# Antibody changes at the surface of a Methylobacterium BON domain-containing protein

Target, a BON domain-containing protein from an unclassified Methylobacterium: MPDTLGSRMDALSERRPSAYRVLLLAKTGAVIGMVRISVQDDDEAIERAKAMVDGHAVELWDGLRFIELFRPVD

Starting antibody Fv, numbered sequentially along each chain: VH: QVQLQQSGAELMKPGASVKISCKSTGYSFKYVGMEWIKQRPGHGLEWIGEIDPGFGVINYNEKFKGKATFTADTSSNTAYMQLSSLTFEDSAVYYCARPGNLRQSFALEYWGQGTSVTVSS VL: DIVMTQSPSSLSASLGGRVTITCKASQDIGRLLGWYQHRPGKGPRLLIHYASTLQPGIPSRFSGGGSGRDYSFNISNLEPEDIATYYCLQDFSPDTFGGGTKLEIK

Folding the sequences together gives this model.
Amino acid sequence: MPDTLGSRMDALSERRPSAYRVLLLAKTGAVIGMVRISVQDDDEAIERAKAMVDGHAVELWDGLRFIELFRPVD
Amino acid sequence: QVQLQQSGAELMKPGASVKISCKSTGYSFKYVGMEWIKQRPGHGLEWIGEIDPGFGVINYNEKFKGKATFTADTSSNTAYMQLSSLTFEDSAVYYCARPGNLRQSFALEYWGQGTSVTVSS
Amino acid sequence: DIVMTQSPSSLSASLGGRVTITCKASQDIGRLLGWYQHRPGKGPRLLIHYASTLQPGIPSRFSGGGSGRDYSFNISNLEPEDIATYYCLQDFSPDTFGGGTKLEIK
């Protein structure tokens, strides 16, 4: 019998497919840029998207699932 | 509307290097990346990799690491791919392409016309 | 890497007929798959993104579907201009193409 811990850890490490991407927005709301990001979950994706805000708002998506809009401060 | 114009056909010898250009018009290149695809006769399409100079992203298909090198000049909206140490297996048509519908997928809506590279003795 | 297994590798069909092409991914790709047409002498053209959404200007006789690992692409009412090689491309991870399907019309 394979190690029960090893088998359970394999099952716990298995993740649902995700397709995180960050859309860069013009002031008009038009999409002017996009980058795909490779992260493990929404919390990590949110951190990465916040770090990408630099004078333009960004939207964080996972496939067609909208997660959040992040606006530049001030 | 976006247009991608590639440099012309290249006839090369084994061991040489070649640099292919892809100029983007009708849209700012700085924040939208470029992908490169190889079409070898009888072998279908292969993704070589991508460059997004605005976000500082370069990703290579592992198969093409060391073969392909991506650069870009954002002031001229031009992406480049250099192929080094050419062999007969590098003979192909090479495409640049980029996504268009950024809210739904990374699907490649815009394509260049292709650049034929022929490697022969 | 995600492997895309496209079937069949070639097809021969009659004008006005219907064909079906399939792609199976080596893992769940969350419907992040496009279908592309590559006619001789032209660059590839995107027909369908996100498994089933037609690009603007693409006739409704083209369709796609599926989810998870299993995806399909259909052309009904075949026309001479449909002579091409068709590819699926997954865009979930670093992109990979299916092997292609060469369509001939008799």
């Amino acid at each position: 019998m394979p190690d029960t811990l090893g088998s359970r850890m394999d099952a716990l490490s298995e993740r649902r497919p995700s397709a995180y991407r960050v859309l860069l927005l013009a002031k008009t709301g038009a999409v002017i840029g996009m980058v795909r990001i490779s992260v493990q979950d929404d919390d990590e994706a949110i951190e990465r998207a916040k770090a990408m805000v630099d004078g333009h708002a960004v939207e964080l998506w996972d496939g067609l699932r909208f997660i959040e809009l992040f606006r530049p401060v001030d | 509307q976006v247009q991608l114009q590639q440099s012309g056909a290249e006839l090369m010898k084994p061991g040489a290097s070649v640099k292919i250009s892809c100029k983007s018009t009708g849209y700012s290149f700085k924040y939208v990346g470029m992908e490169w695809i190889k079409q070898r006769p009888g072998h279908g399409l292969e993704w070589i990799g991508e460059i997004d100079p605005g976000f500082g992203v370069i990703n290579y298909n592992e198969k093409f690491k060391g073969k392909a090198t991506f650069t870009a000049d954002t002031s001229s909206n031009t992406a480049y791919m250099q192929l080094s140490s050419l062999t007969f297996e590098d003979s192909a048509v090479y495409y640049c392409a980029r996504p268009g519908n950024l809210r739904q997928s990374f699907a490649l809506e815009y394509w260049g016309q292709g650049t034929s590279v022929t490697v022969s003795s | 890497d995600i492997v895309m297994t496209q079937s069949p590798s070639s097809l021969s069909a009659s004008l006005g007929g219907r064909v079906t092409i399939t792609c199976k991914a080596s893992q769940d790709i969350g419907r992040l798959l496009g279908w592309y047409q590559h006619r001789p002498g032209k660059g590839p053209r995107l027909l369908i993104h996100y498994a089933s959404t037609l690009q603007p200007g693409i006739p409704s006789r083209f369709s796609g579907g599926g989810s998870g690992r299993d995806y399909s692409f259909n052309i009904s009412n075949l026309e001479p201009e449909d002579i091409a090689t068709y590819y699926c491309l997954q865009d979930f991870s670093p992109d990979t193409f299916g092997g292609g399907t060469k369509l001939e019309i008799k």

All structures and changes in binding described here were predicted by computation, and none was measured.

## Trial 1: heavy Tyr27Trp

With heavy Tyr27Trp, predicted engagement of the target remained about the same. The tyrosine, in CDR-H1, had only grazed target Ile32, and the larger tryptophan found no lasting contact. Elsewhere, heavy Phe55 lost its packing against target Leu24, and heavy Pro99 against target Met34. The starting design was retained.

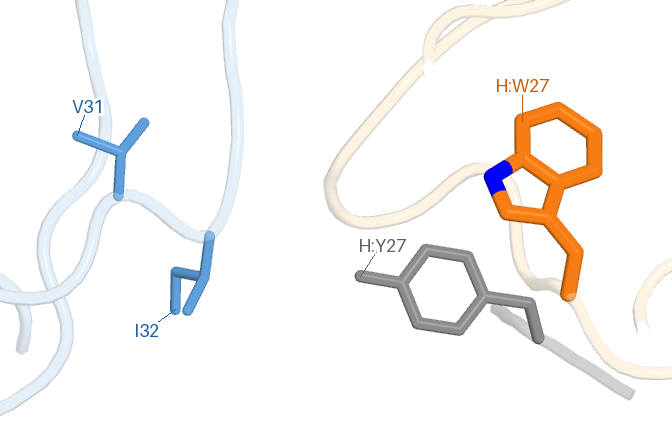
Heavy Tyr27Trp near target Val31 and Ile32, with the old side chain gray, the new one orange and target residues blue. Each close-up shows one of several predicted models, with close polar atoms joined by dashes; a bond that most other predictions lack is treated as absent in the text.

## Trial 2: heavy Gln104Asp

Heavy Gln104Asp brought no real departure in predicted affinity from the starting design. In CDR-H3, the backbone of Gln104 had hydrogen-bonded to target Arg21. Aspartate kept no stable contact, despite a charge complementary to arginine. The original bond appeared dispensable, and the change was set aside.

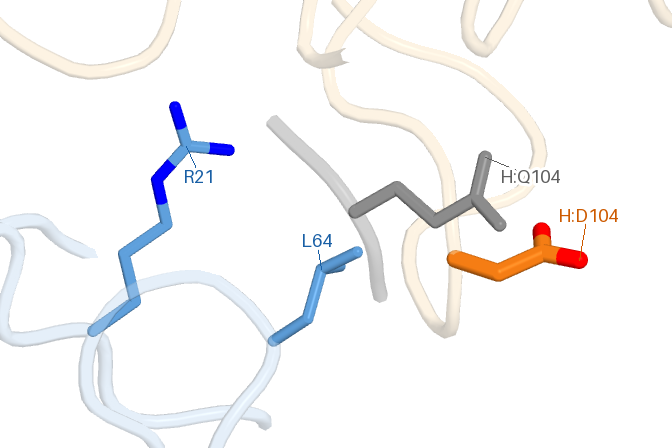
Heavy Gln104Asp with target Arg21 and Leu64.

## Trial 3: heavy Pro99Lys

The heavy Pro99Lys change was neutral for modelled binding. Like the proline, lysine packed against target Met34 from CDR-H3, but it also placed a positive charge near target Arg36. Any repulsion was apparently small or offset, and proline stayed.

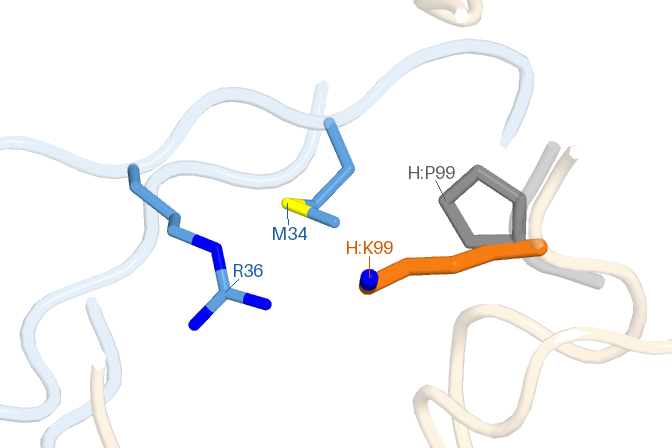
Heavy Pro99Lys with target Met34 and Arg36.

## Trial 4: heavy Asp52Asn

With heavy Asp52Asn installed, the antibody was predicted to be a better binder. The CDR-H2 aspartate had merely brushed Met34 and Val35 on a target strand. Asparagine hydrogen-bonded to the Met34 backbone and packed against Val35, while light Leu32 gained contact with target Leu64.

The two side chains are similar in size, but the amide is uncharged and can donate a hydrogen bond, which probably suited the exposed backbone better. This became the best design so far.

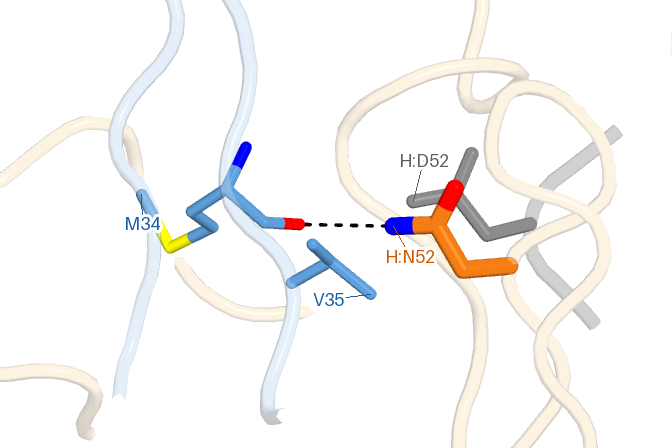
Heavy Asp52Asn with target Met34 and Val35.

## Trial 5: heavy Asn52Met

Predicted engagement waned with heavy Asn52Met. Methionine preserved the packing on target Val35 but could not reproduce the hydrogen bond to the Met34 backbone. New contacts from heavy Leu102 to target Val31, Gly33 and Met34 did not compensate. The result suggested that the polar bond mattered, and Asn52 was kept.

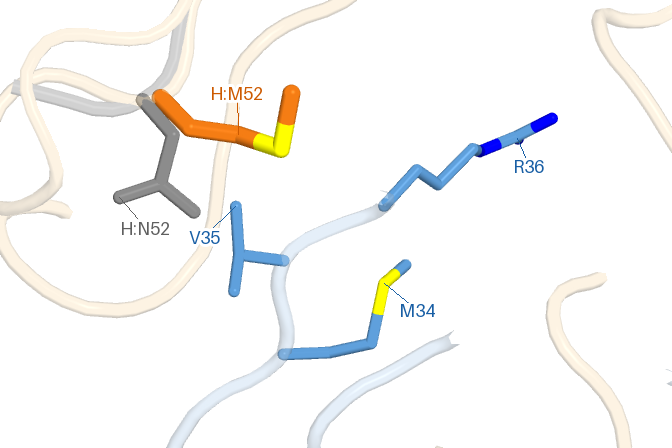
Heavy Asn52Met with target Met34, Val35 and Arg36.

## Trial 6: heavy Asn52Ile + Val57Asp

Heavy Asn52Ile + Val57Asp lowered predicted affinity relative to the best design so far. Isoleucine lost the bond to the target Met34 backbone and hardly reached Val35. Nearby in CDR-H2, Asp57 gave up valine's packing on target Val35 and only skimmed target Met52. Both changes thus loosened the hold on one strand, although their separate costs could not be assigned. Neither was kept.

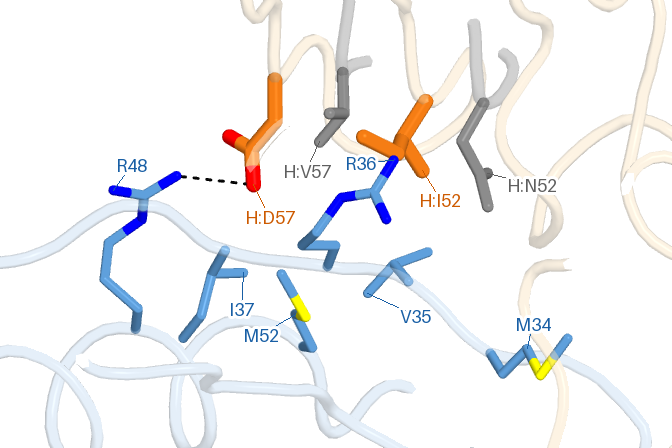
Heavy Asn52Ile + Val57Asp with target Met34, Val35, Arg36, Ile37, Arg48 and Met52.

## Trial 7: heavy Glu50Met

The heavy Glu50Met change neither helped nor hurt predicted binding. The CDR-H2 glutamate had formed a salt bridge with target Arg36, whereas methionine made no persistent contact. Heavy Glu35 and light Asp95 also paired with that arginine, which may have made one acidic partner expendable. Glu50 remained.

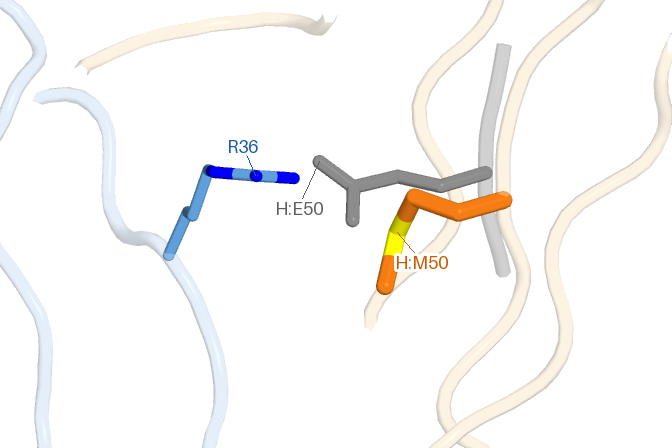
Heavy Glu50Met with target Arg36.

## Trial 8: heavy Asn59Leu

Carrying heavy Asn59Leu, the antibody was expected to bind about as well as the best design so far. Both asparagine and leucine made only glancing contact with target Arg36 from CDR-H2. In this setting the hydrophobic replacement apparently found little to pack against, and it was not adopted.

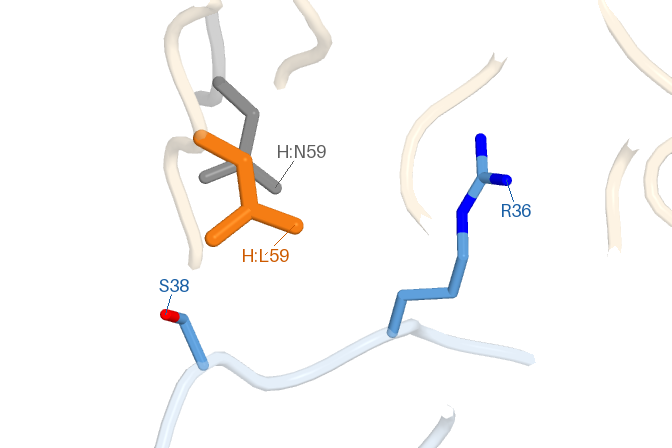
Heavy Asn59Leu with target Arg36 and Ser38.

## Trial 9: heavy Phe106Gln

Modelled engagement persisted essentially unchanged with heavy Phe106Gln. The CDR-H3 ring had rested on target Arg21 and Met34, while glutamine lay against Met34 and Arg36. Other loop contacts shifted too, with heavy Leu102 reaching target Val31 and Met34. An aromatic ring did not seem essential here, but Phe106 was retained.

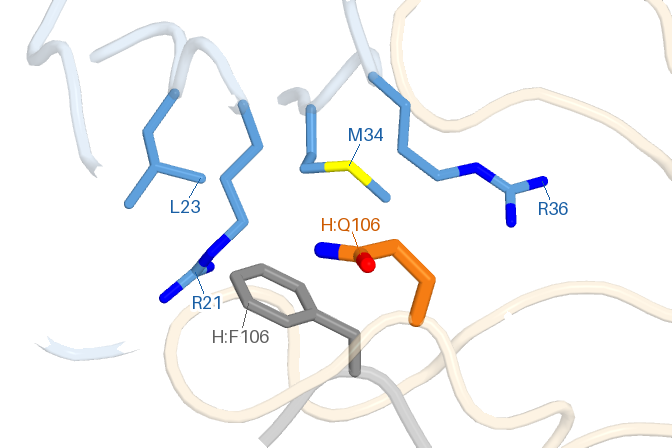
Heavy Phe106Gln with target Arg21, Leu23, Met34 and Arg36.

## Trial 10: light Asp95Asn

Light Asp95Asn left predicted affinity level with the best design so far. Removing this CDR-L3 charge reduced a salt bridge with target Arg36 to a marginal contact. The antibody also shifted on the target, and heavy Phe55 gained packing on Met34 while heavy Arg103 reached Leu23. These adjustments may have offset the loss. The change was not carried forward.

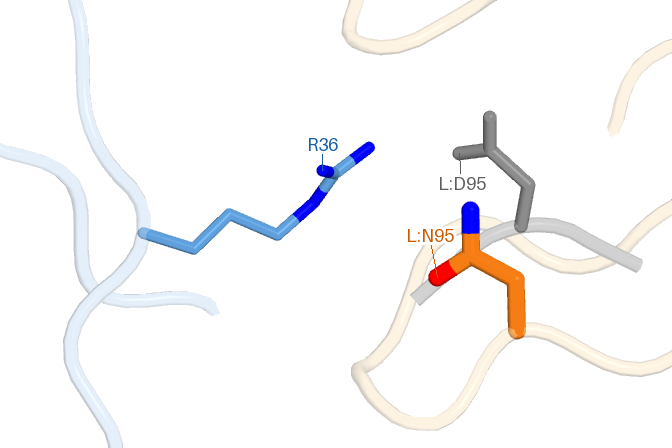
Light Asp95Asn with target Arg36.

## Trial 11: heavy Glu50Gln

The heavy Glu50Gln change had little effect on computed binding. Glutamine scarcely met target Arg36, and the salt bridges to it from both heavy Glu50 and heavy Glu35 disappeared. Together with the earlier replacements, this suggested that the predictions depended little on any particular ion pair around the arginine. Glutamate stayed.

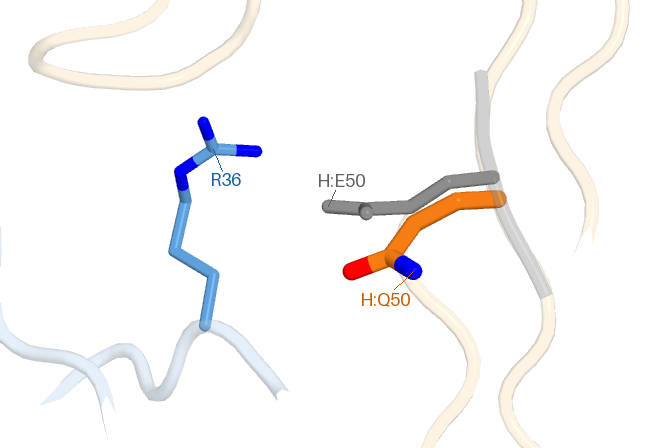
Heavy Glu50Gln with target Arg36.

## Trial 12: light Phe92Asp

With light Phe92Asp in place, the antibody was predicted to be an equivalent binder. The CDR-L3 phenylalanine had covered target loop residues Pro17, Ala19 and Gly63. Aspartate retained only Ala19, while light Asp28 gained contact with target Arg16. The ring's wider reach seemed to contribute little, and the design was left as it was.

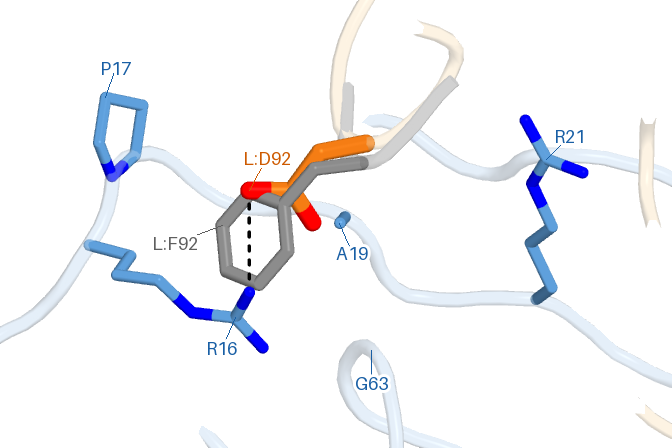
Light Phe92Asp with target Arg16, Pro17, Ala19, Arg21 and Gly63.

## Trial 13: heavy Gly54Tyr

Predicted engagement intensified greatly with heavy Gly54Tyr. Glycine had offered no steady contact from this CDR-H2 position. Tyrosine packed against target Leu24 and His56 and hydrogen-bonded to the backbone of target Asp54. Its ring and hydroxyl plausibly suited a site where a nonpolar side chain lay beside exposed loop backbone.

The surroundings also adjusted. Heavy Tyr31 lost its backbone bond to target Met34 but packed on Ile32, heavy Phe55 reached target Val22, and heavy Glu50 packed on target Arg36. The variant, carrying both Asn52 and Tyr54, became the best design so far.

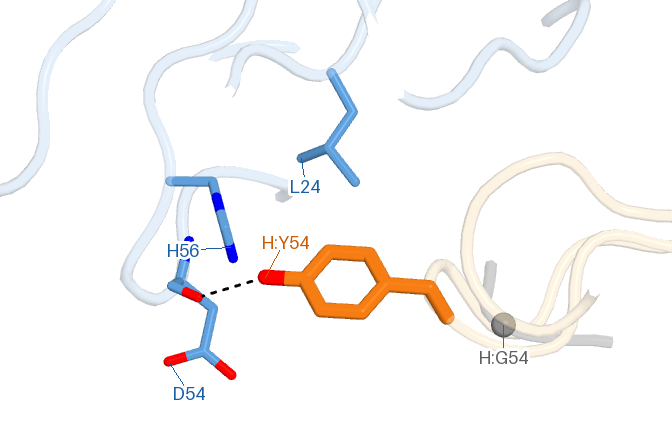
Heavy Gly54Tyr with target Leu24, Asp54 and His56.

## Trial 14: heavy Tyr27Ser + light Phe92Val

Heavy Tyr27Ser + light Phe92Val produced no appreciable change in predicted affinity. Serine gave up a faint contact with target Ile32. Valine kept the packing on target Ala19 and added Pro17, but lost Gly63 and a backbone hydrogen bond to target Arg21. Removing both rings was tolerated, consistent with earlier results at these positions, and neither change was retained.

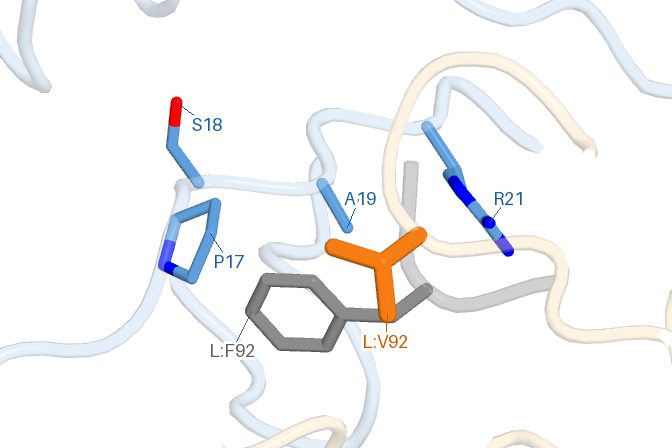
Light Phe92Val with target Pro17, Ser18, Ala19 and Arg21, the old binder overlaid on the new pose.

## Trial 15: light Phe92Val

On its own, light Phe92Val was also neutral for predicted binding. Valine again lay against target Pro17 and Ala19, without the Gly63 contact or the bond to Arg21. Heavy Asn101 gained a hydrogen bond to the target Val31 backbone, and heavy Arg103 packed on target Leu23 and Glu59, without net benefit. Phe92 remained.

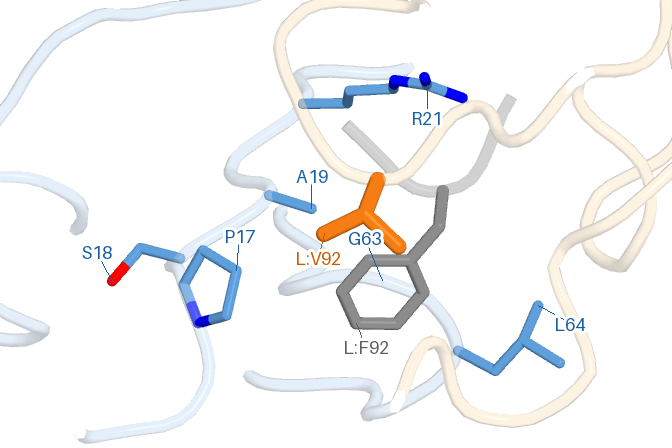
Light Phe92Val with target Pro17, Ser18, Ala19, Arg21, Gly63 and Leu64.

## Trial 16: heavy Tyr54Asn

With heavy Tyr54Asn installed, the antibody was predicted to be a much poorer binder. Asparagine made only slight contact with target Leu24 and lost both the His56 packing and the bond to the target Asp54 backbone. Heavy Tyr31 returned to its earlier backbone bond with target Met34 and released Ile32. Like glycine, the short amide seemed unable to span the site, so Tyr54 was kept.

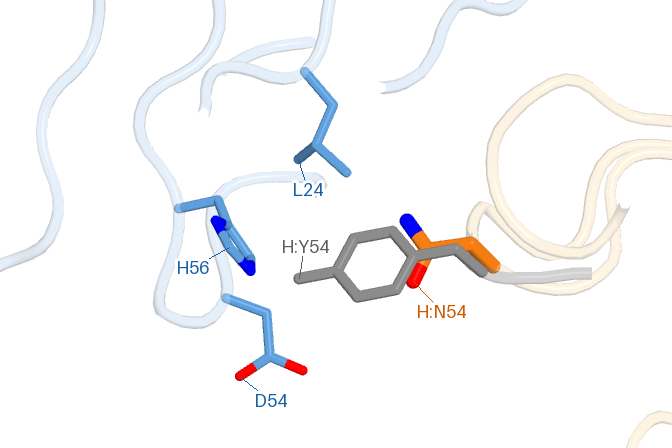
Heavy Tyr54Asn with target Leu24, Asp54 and His56.

## Trial 17: heavy Asn101Leu + Leu108Ile

Modelled engagement strengthened with heavy Asn101Leu + Leu108Ile, both in CDR-H3. Asn101 had made no consistent contact, whereas leucine packed along target Val31, Ile32 and Gly33, a nonpolar stretch suited to an aliphatic side chain. Neither residue at position 108 held a contact with the target. Heavy Arg103 also reached target Trp61 and light Ile2 met target Pro17, while heavy Phe106 left Met34.

Leu101 offered the more direct explanation, but neither change was tested alone. Both entered the best design so far.

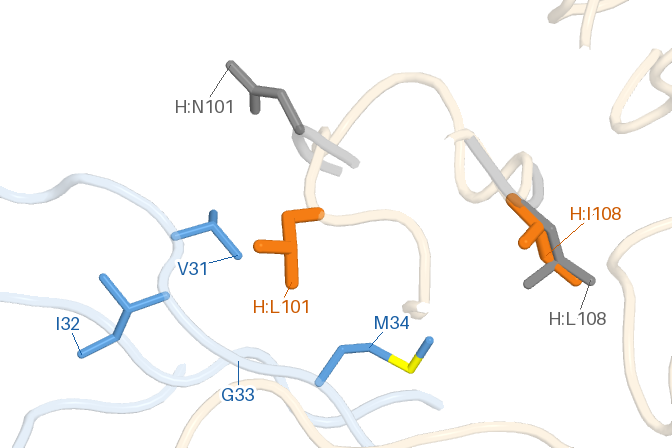
Heavy Asn101Leu + Leu108Ile with target Val31, Ile32, Gly33 and Met34, the old binder overlaid on the new pose.

## Trial 18: heavy Tyr31Trp + Asn59Leu

Heavy Tyr31Trp + Asn59Leu caused a steep decline in predicted affinity. In CDR-H1, tryptophan kept tyrosine's packing on target Leu24 and Ile32 and added His56, but heavy Leu101 lost contact with Ile32. Leu59 replaced a hydrogen bond to the target Arg36 backbone with simple packing.

The larger ring may have crowded its neighbors. Although Asn59Leu had been neutral earlier, Asn59 had not then formed this bond, so either change could have contributed. Both were discarded.

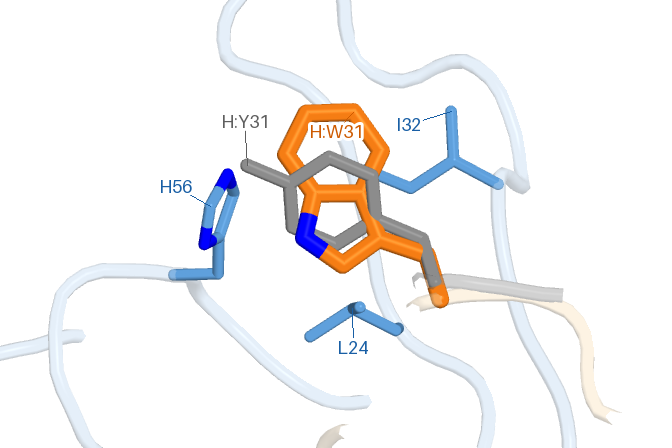
Heavy Tyr31Trp with target Leu24, Ile32 and His56.

## The resulting antibody

The best design overall came from trial 17 and carried heavy Asp52Asn + Gly54Tyr + Asn101Leu + Leu108Ile, with the light chain unchanged. It was predicted to bind far better than the starting antibody, through a confidently modelled interface.

Final sequence: VH: QVQLQQSGAELMKPGASVKISCKSTGYSFKYVGMEWIKQRPGHGLEWIGEINPYFGVINYNEKFKGKATFTADTSSNTAYMQLSSLTFEDSAVYYCARPGLLRQSFAIEYWGQGTSVTVSS VL: DIVMTQSPSSLSASLGGRVTITCKASQDIGRLLGWYQHRPGKGPRLLIHYASTLQPGIPSRFSGGGSGRDYSFNISNLEPEDIATYYCLQDFSPDTFGGGTKLEIK

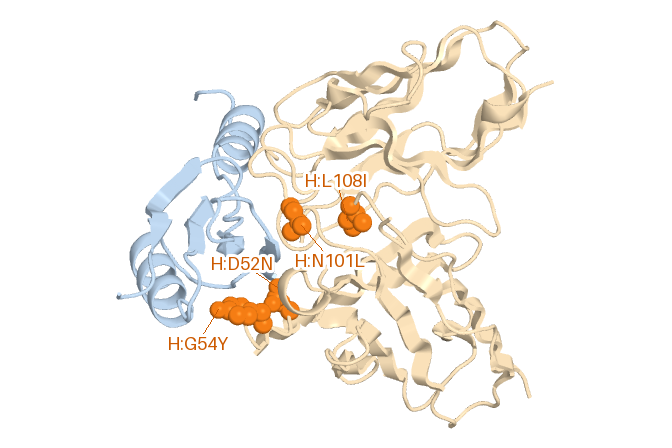
The final complex, with the target pale blue, the binder pale orange and side chains that differ from the start shown as orange spheres.

## What the target wants from a binder

The predictions favored nonpolar packing on the target's strands, combined with hydrogen bonds to its backbone. The clearest preferences lay in CDR-H2. Heavy position 54 favored tyrosine, large enough to cover target Leu24 and bond to the Asp54 backbone. Heavy position 52 favored asparagine, a small neutral donor beside the target Met34 backbone. Around them, heavy Phe55 and Val57 covered target Val35, and heavy Tyr31 lay on Leu24 and Ile32. In CDR-H3, leucine at heavy 101 suited target Val31 to Gly33, with the caveat that it arrived alongside Ile108.

Heavy Glu35, heavy Glu50 and light Asp95 paired with target Arg36, and heavy Arg103 with target Glu59. Removing the charge at heavy 50 or light 95 was tolerated where tested, as were the replacements at heavy 27, 99, 104 and 106 and light 92.

The predictions disfavored glycine or asparagine at heavy 54, aspartate or methionine at heavy 52, and the heavy-chain pairs Ile52 with Asp57 and Trp31 with Leu59. Added bulk was favored where it reached unused target surface, and tended to fare poorly when it came at the cost of a side chain's hydrogen bond to the target backbone.